Substitutions in a minibinder against a bacterial thioredoxin domain-containing protein

The target is a bacterial thioredoxin domain-containing protein, with this sequence: MRTPTALSLLLLGLSPLTWACKSEPPPAYVRLQGTAPTVADAPPSRALLIVFWASWCPPCRQETPQLVALAQAPPEDLQVVVFSHDETPQAVESFFKGPPPAPLHLRLDVDKRAGDAFGVDQLPVSVLLVDGRQVARFSGPREWDAGAMRRLLERLIREPPPSAPRPLD

The starting minibinder is: MPPPLRYRITLIFRRDGRERRRRLPPAATLDEAYRRAARAARRILARADGELYVLIDDGNPFIVGPDPDARFPR

In silico complex, binder last:
């Protein structure tokens, strides 16, 4: 009694090639600075909203119009940076029907190195850095241009929560 | 159709695998809910290191404070 098992080596994970062996441009990567990762070539700002996003991600698409509106007229001291988990620039350009809006400062996160550095395992995730430290982390889509959200961001930037608790006795 | 009258605010503080839950007074507006949550977060995080989750009736939690570990892939 033998059951022939179908040999299925057709896994979609056919990427044995390392990203380091390809002619692709180097990925945007995150360098450590202080207690939190930082973003290479980020626009200068005291606060950064780091958004992990993809054009194929339905909740990411849901928040995009408001994210664009926030990025085009941000609160003082805030800039937005988007890390796309799309595989190609063409996928992003197809979604936006052209280049992504410049205020998003969008870059591909090749091999998901930035996502890994920020511990991202679902999309969308947004991380607020203030003075090089994580101040808040938002899982799921947000109404970024709503007055309540804008005021929350301004409040967190102006008065960031403390990062080091006092020692107990 | 009238909007919801109150935004319920739940705080969940996690440290060392333990959770403590606290509900704040409900707010009439989302702006007030965020303001109360941010104020409470500052007080809690001044006294203890941990993860503070904020849940408002929209169901999507957010975390306030430092976390998670930063990593560089080798």
């Amino acid at each position: 009694m033998r059951t022939p098992t179908a040999l299925s080596l057709l896994l979609l994970g056919l990427s044995p090639l390392t990203w380091a062996c390809k002619s692709e441009p180097p990925p945007a990567y995150v360098r450590l600075q202080g207690t939190a990762p930082t973003v290479a070539d980020a626009p200068p700002s005291r606060a950064l909203l780091i958004v992990f996003w993809a054009s194929w991600c339905p909740p990411c698409r849901q928040e995009t119009p408001q994210l664009v509106a926030l990025a085009q007229a941000p609160p003082e001291d805030l800039q937005v940076v988007v890390f796309s988990h799309d595989e190609t620039p063409q996928a992003v350009e197809s979604f936006f029907k052209g280049p992504p809006p410049a205020p998003l400062h969008l870059r591909l996160d090749v091999d998901k190195r930035a996502g890994d550095a920020f511990g991202v395992d679902q999309l969308p995730v947004s991380v607020l850095l203030v003075d090089g430290r994580q101040v808040a982390r938002f899982s799921g889509p947000r109404e970024w241009d709503a007055g309540a959200m804008r005021r929350l961001l301004e409040r967190l930037i102006r008065e960031p929560p403390p990062s080091a608790p006092r020692p107990l006795d | 159709m009238p909007p919801p009258l109150r935004y319920r605010i739940t705080l969940i503080f996690r440290r060392d695998g333990r959770e403590r839950r606290r509900r704040l007074p409900p707010a009439a507006t989302l702006d007030e809910a965020y303001r109360r949550a941010a104020r409470a977060a500052r007080r809690i995080l001044a006294r203890a290191d941990g993860e503070l989750y904020v849940l408002i009736d929209d169901g999507n939690p957010f975390i306030v404070g430092p976390d998670p570990d930063a990593r560089f892939p080798r």

All structures and outcomes here are computed, so each verdict reflects a predicted interface rather than a measured affinity.

The starting design is our first reference. Its F62 sits on a strand and packs against target F138 and L152. Does F62H weaken binding?

Prediction: Yes, by a lot. Histidine keeps both contacts and adds a hydrogen bond to target R142, but the binder shifts, and its Y34 leaves target A148 and M149. A smaller, more polar ring probably suits this hydrophobic patch poorly.

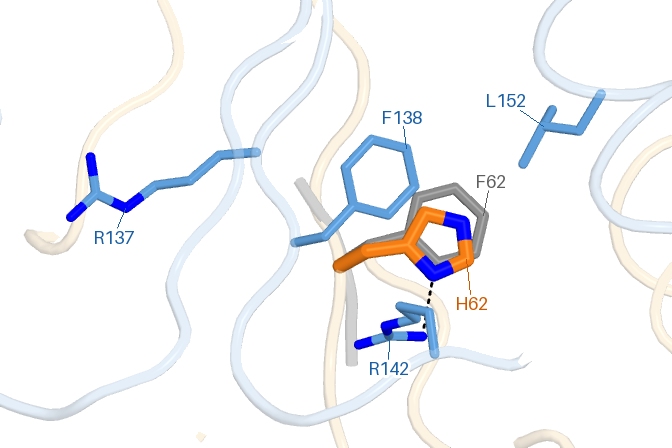
F62H with target R137, F138, R142 and L152, showing the old side chain in gray, the new one in orange and target residues in blue. These views use one predicted model apiece and draw its polar contacts as dashes; some don't hold up in repeat predictions, and the text doesn't count them.

R42, on the binder's helix, hydrogen-bonds to the backbone of target E159 and P160. What's the binding verdict on R42S?

Prediction: Indifferent, with no real change, so the reference stays. The pose shifts, and the short serine only grazes target P161 and P162. The lost hydrogen bonds apparently contribute little, perhaps because water can replace them.

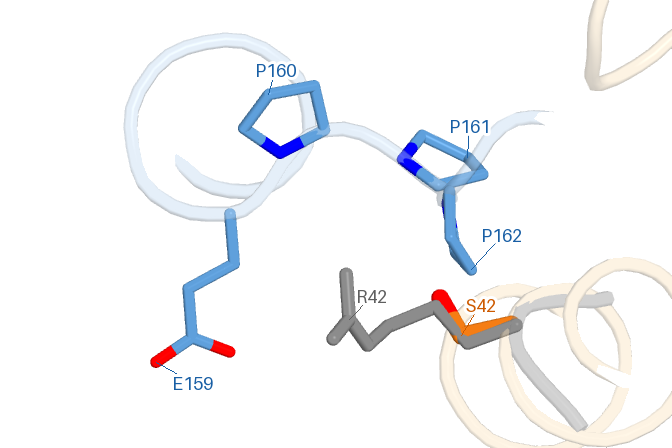
R42S beside target E159, P160, P161 and P162.

L30, also on the binder's helix, rests against A148 on a target helix. Is the effect of L30F on affinity positive, negative, or null?

Prediction: Strongly negative. The variant has no reliable docked position, so its contacts can't be read. A rigid aromatic ring may be too bulky where these helices meet.

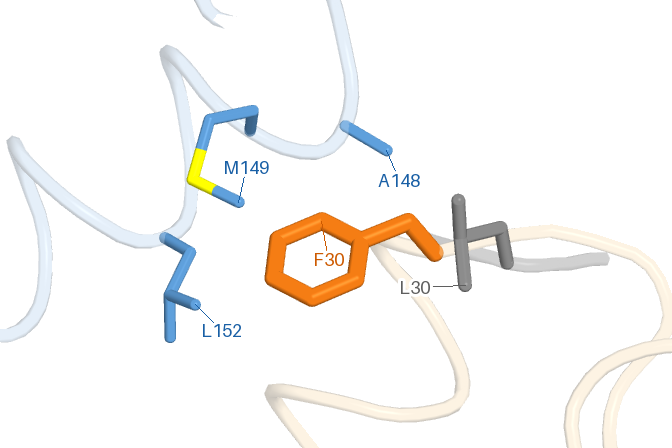
L30F laid onto the earlier design's pose, with target A148, M149 and L152.

One helical turn along, binder Y34 packs against target A148, M149 and L152. Does Y34R weaken binding?

Prediction: Yes, substantially. Arginine keeps only L152 from that patch and lies near the positive target R155. The binder shifts, and its L45 loses target P161. Trading a broad ring for a repelling charge is the likely problem.

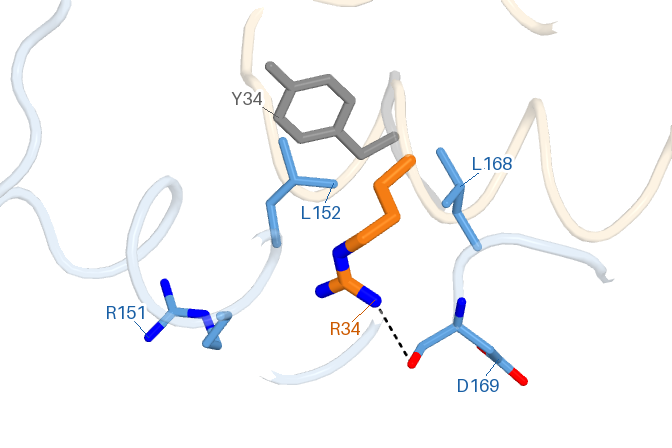
Y34R with target R151, L152, L168 and D169, the old binder laid onto the new pose.

N60, in a binder loop, uses its backbone to hydrogen-bond with target R142. What's the binding verdict on N60V?

Prediction: Unfavorable, with much weaker binding. Valine keeps the bond and even packs against R142, though the pose shifts. The contacts don't explain the drop, but a branched, nonpolar residue may suit this loop less well than asparagine.

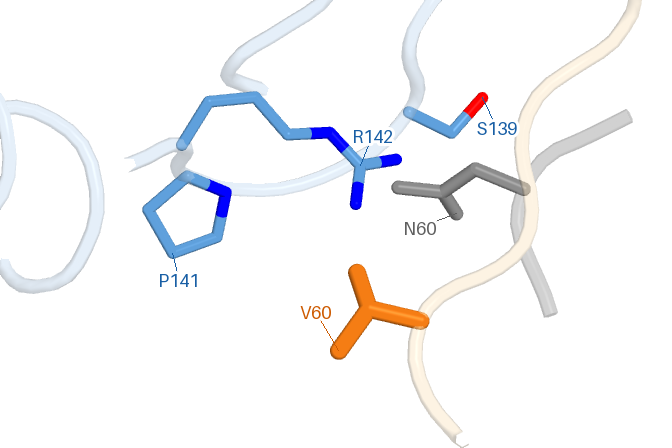
N60V with target S139, P141 and R142, the old binder laid onto the new pose.

P73, in the binder's C-terminal tail, makes no consistent contact with the target. Is the effect of P73Q on affinity positive, negative, or null?

Prediction: Positive, and this variant becomes the reference. Glutamine finds no lasting partner either, while the pose shifts and binder P66 stops packing against target S163. Removing proline may let the tail settle more comfortably, but no new contact accounts for the gain.

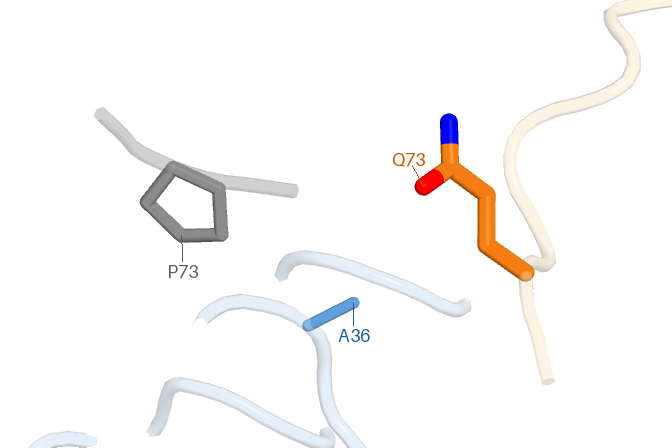
P73Q with target A36, the old binder laid onto the new pose.

In this new reference, the binder's loop residue P66 just brushes target Q134. Does P66R weaken binding?

Prediction: Yes, severely. No dependable bound arrangement emerges. Proline may hold the loop in a useful shape, and a positive charge could be unwelcome near target R133 and R166.

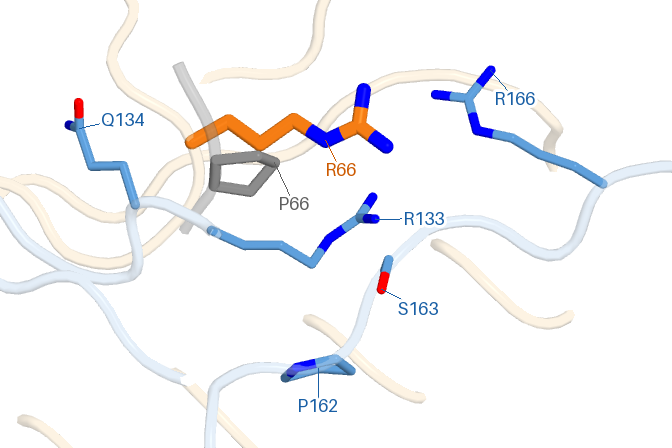
P66R with target R133, Q134, P162, S163 and R166.

V64, on the binder's interface strand, packs against target P161. What's the binding verdict on V64I?

Prediction: Indifferent, so valine stays. Isoleucine keeps P161 and also reaches target L156, but the pose shifts and binder D31 no longer packs against target A148 or R151. The gains and losses may simply cancel.

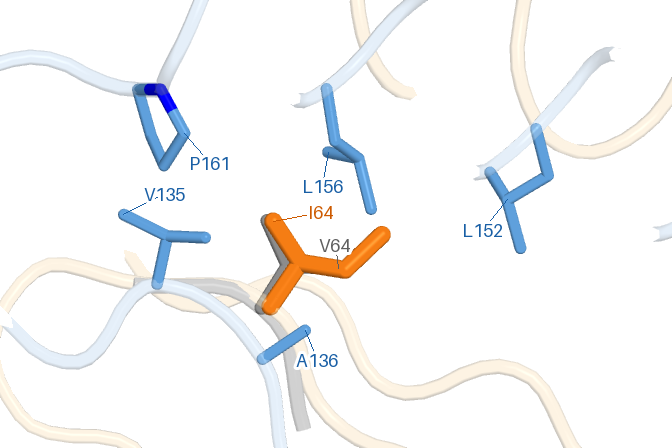
V64I among target V135, A136, L152, L156 and P161.

P61, in the binder loop leading into that strand, makes a backbone hydrogen bond to target R142. Is the effect of P61L on affinity positive, negative, or null?

Prediction: Negative, by a wide margin. Leucine's backbone bonds to the backbone of target S139 instead, and the binder moves, taking its Y34 off target A148 and M149. Proline's ring probably fixes a loop shape that positions the rest of the interface.

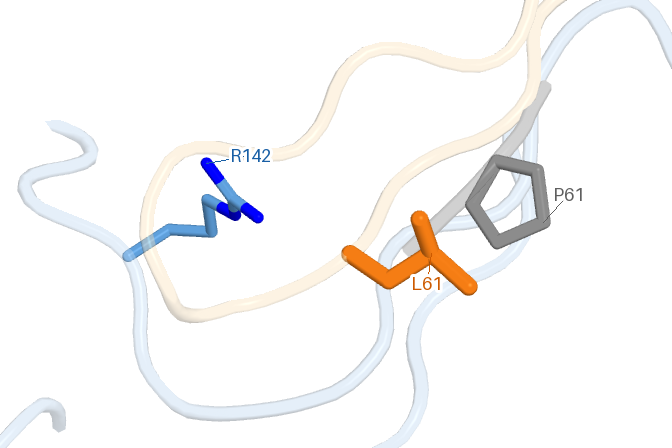
P61L with target R142, the old binder laid onto the new pose.

Just past the strand, binder G65 hydrogen-bonds through its backbone to target Q134 and the backbone of target V135. Does G65L weaken binding?

Prediction: Yes, greatly. Leucine packs against both residues and keeps the V135 bond, but loses the one to Q134. The pose shifts, breaking the salt bridge between binder D31 and target R151. Glycine's small size and backbone freedom probably allow a close approach here.

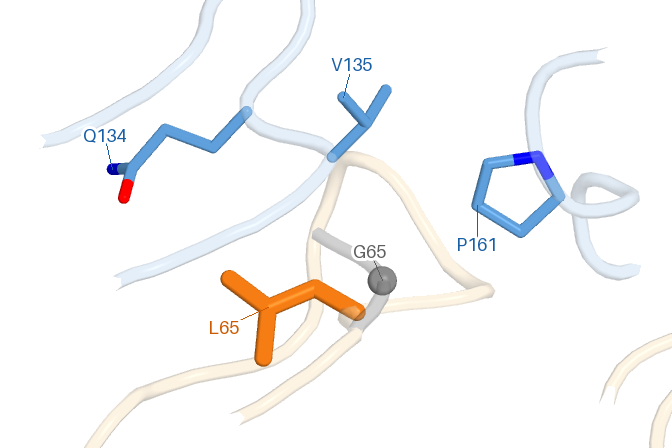
G65L with target Q134, V135 and P161.

Back on the binder's helix, L30 still lies against target A148. What's the binding verdict on L30Y?

Prediction: Very unfavorable. As with phenylalanine, the model cannot place the binder with confidence. The same result from both aromatic rings suggests that space here is limited.

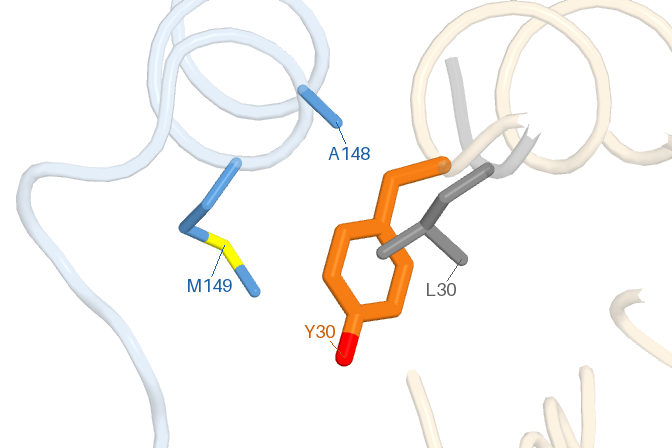
L30Y laid onto the earlier design's pose, with target A148 and M149.

A46, late in the binder's helix, lightly touches target P162, P165 and R166. Is the effect of A46V on affinity positive, negative, or null?

Prediction: Sharply negative. Valine makes no consistent target contact, and the binder shifts, with its D31 and Y34 both leaving target A148. Valine is bulkier and less suited to helices than alanine, so it may disturb the binder's own structure.

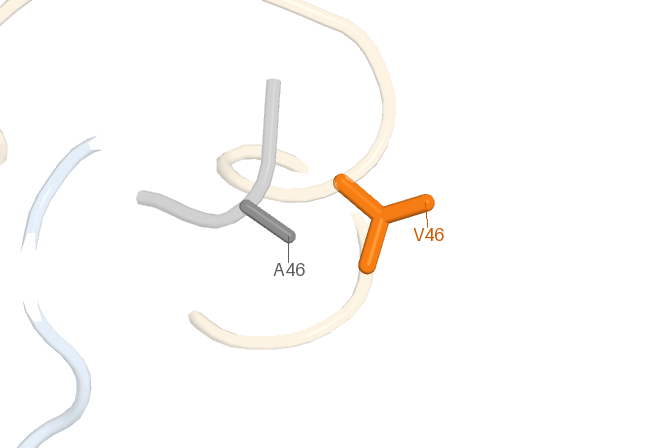
A46V with the old binder laid onto the new pose and no target residue close enough to draw.

Binder F62 remains packed against target F138 and L152. Does F62Q weaken binding?

Prediction: Yes, heavily, and no convincing docked structure results. Together with histidine, glutamine suggests that this patch needs a large nonpolar surface, which hydrogen-bonding groups cannot replace.

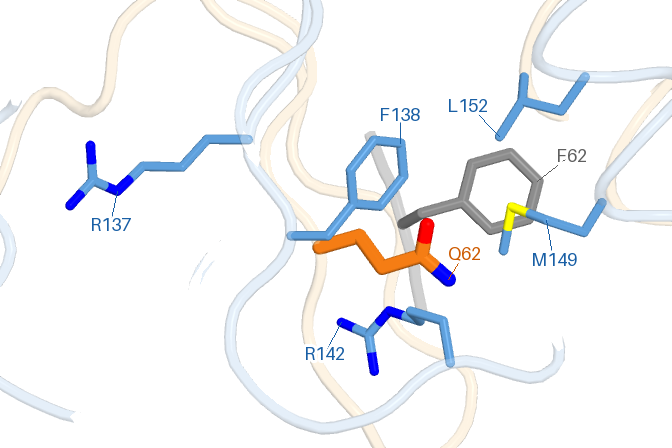
F62Q with target R137, F138, R142, M149 and L152.

Next door, binder P61 has its backbone hydrogen bond to target R142. What's the binding verdict on P61D?

Prediction: Unfavorable, with far weaker binding. Aspartate keeps that bond and adds side-chain and backbone bonds to target S139. Yet binder Y34 again slips off target A148 and M149 as the pose shifts. Since leucine fares similarly, the loss of proline's constraint is the likelier cause than either new side chain.

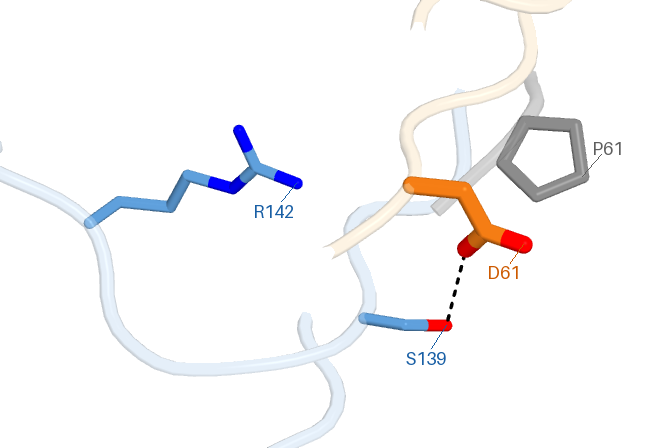
P61D with target S139 and R142, the old binder laid onto the new pose.

One position earlier, binder N60 also bonds to target R142 through its backbone. Is the effect of N60D on affinity positive, negative, or null?

Prediction: Positive, and this variant becomes the reference, carrying P73Q with it. The backbone bond and the pose are preserved. Unlike valine, aspartate keeps asparagine's shape, and its negative charge may complement R142, although no salt bridge appears.

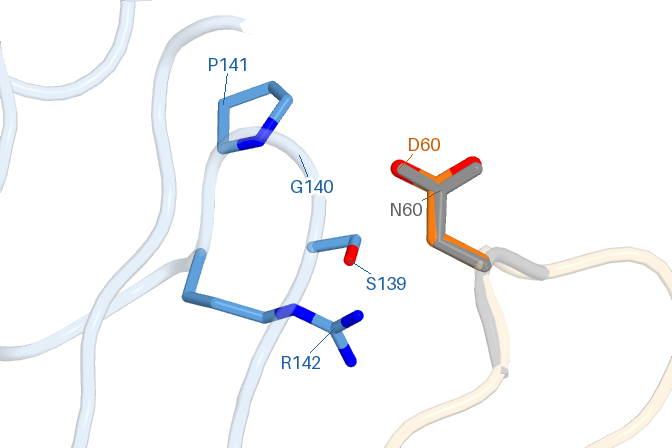
N60D beside target S139, G140, P141 and R142.

R71, in the binder's tail, packs against G119 in a target loop. Does R71I weaken binding?

Prediction: Yes, drastically. The complex no longer has a trustworthy pose. Arginine's reach, or its charge near target D116, may help secure the tail in a way that a short hydrophobic side chain cannot.

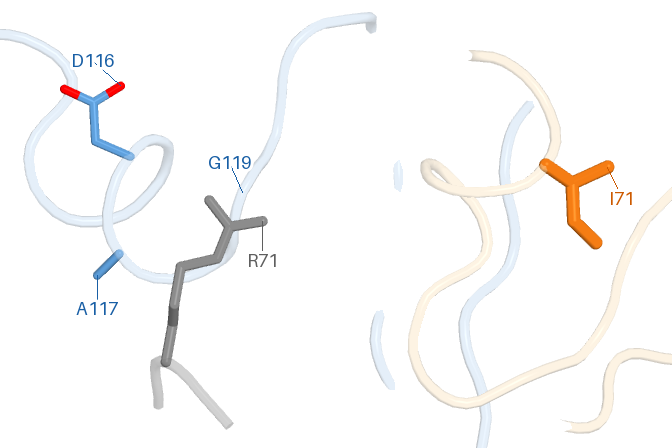
R71I laid onto the earlier design's pose, with target D116, A117 and G119.

R74, the binder's terminal residue, has no regular partner on the target. What's the binding verdict on R74Q?

Prediction: Indifferent, and arginine stays. Glutamine has no regular partner either. Binder F72 loses its packing against target L129, apparently at little cost.

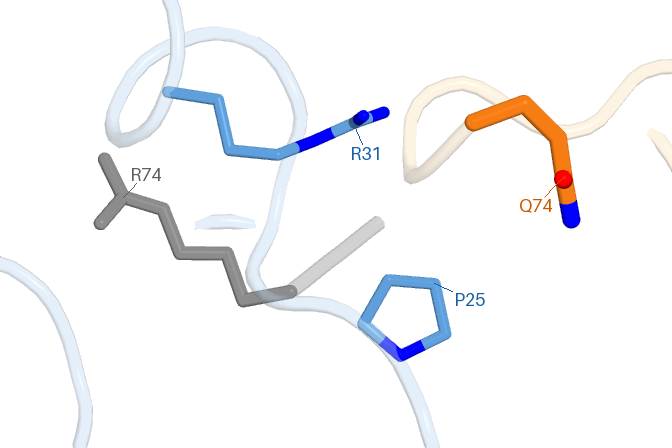
R74Q with target P25 and R31, the old binder laid onto the new pose.

Binder R42 still hydrogen-bonds to the backbone of target E159 and P160. Is the effect of R42Q on affinity positive, negative, or null?

Prediction: Null, so the reference is unchanged. Glutamine makes the same bonds without a charge. Since serine drops them with a similar outcome, neither the charge nor the bonds seem essential.

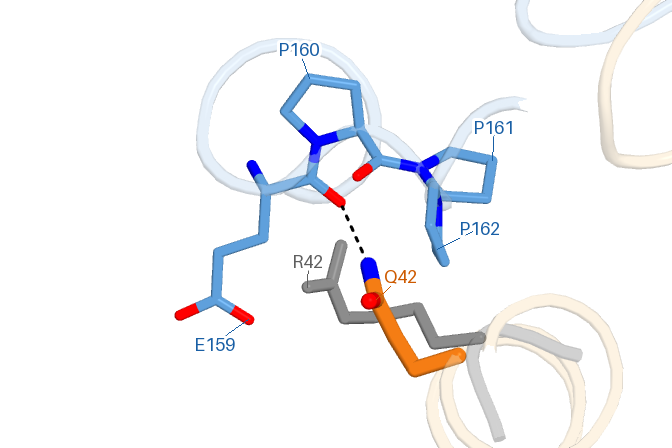
R42Q beside target E159, P160, P161 and P162.

The best design overall combines P73Q and N60D. It has a confidently modelled interface and is predicted to bind far better than the start. Its sequence is: MPPPLRYRITLIFRRDGRERRRRLPPAATLDEAYRRAARAARRILARADGELYVLIDDGDPFIVGPDPDARFQR

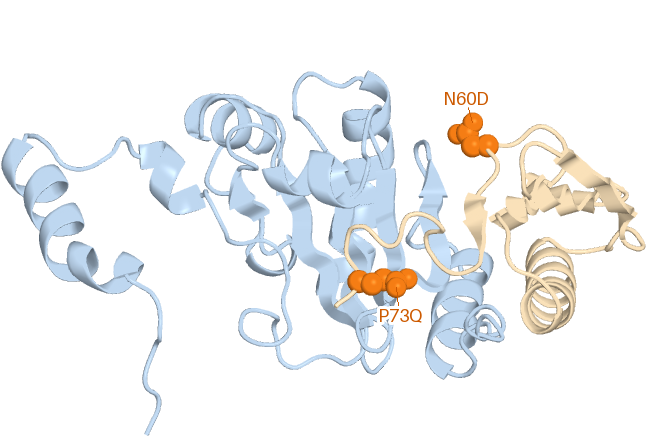
The whole final complex, with the target in pale blue, the binder in pale orange and the side chains changed by N60D and P73Q as orange spheres.

So what does this target want? The predictions favor hydrophobic cover over target F138, A148, M149 and L152, supplied by phenylalanine at binder position 62, tyrosine at 34 and leucine at 30. Beside this patch, binder D31 forms a salt bridge with target R151, though that position is not tested directly. The predictions disfavor polar replacements at 62, arginine at 34 and aromatic rings at 30.

They also favor preserving the backbone pairing of binder I63 and G65 with target R137 and V135, along with the residues that probably shape the nearby loops: P61, G65 and P66. Binder position 60 does best with a small acidic side chain near target R142 and poorly with valine. Elsewhere on the binder, they favor keeping alanine at 46 and arginine at 71, and using glutamine over proline at 73. Positions 42 and 74 tolerate the polar replacements tried, and 64 accepts isoleucine. Above all, the predictions argue against adding a local contact at the expense of the overall fit, since extra hydrogen bonds or packing at binder positions 61, 62 and 65 all come with much weaker modelled binding.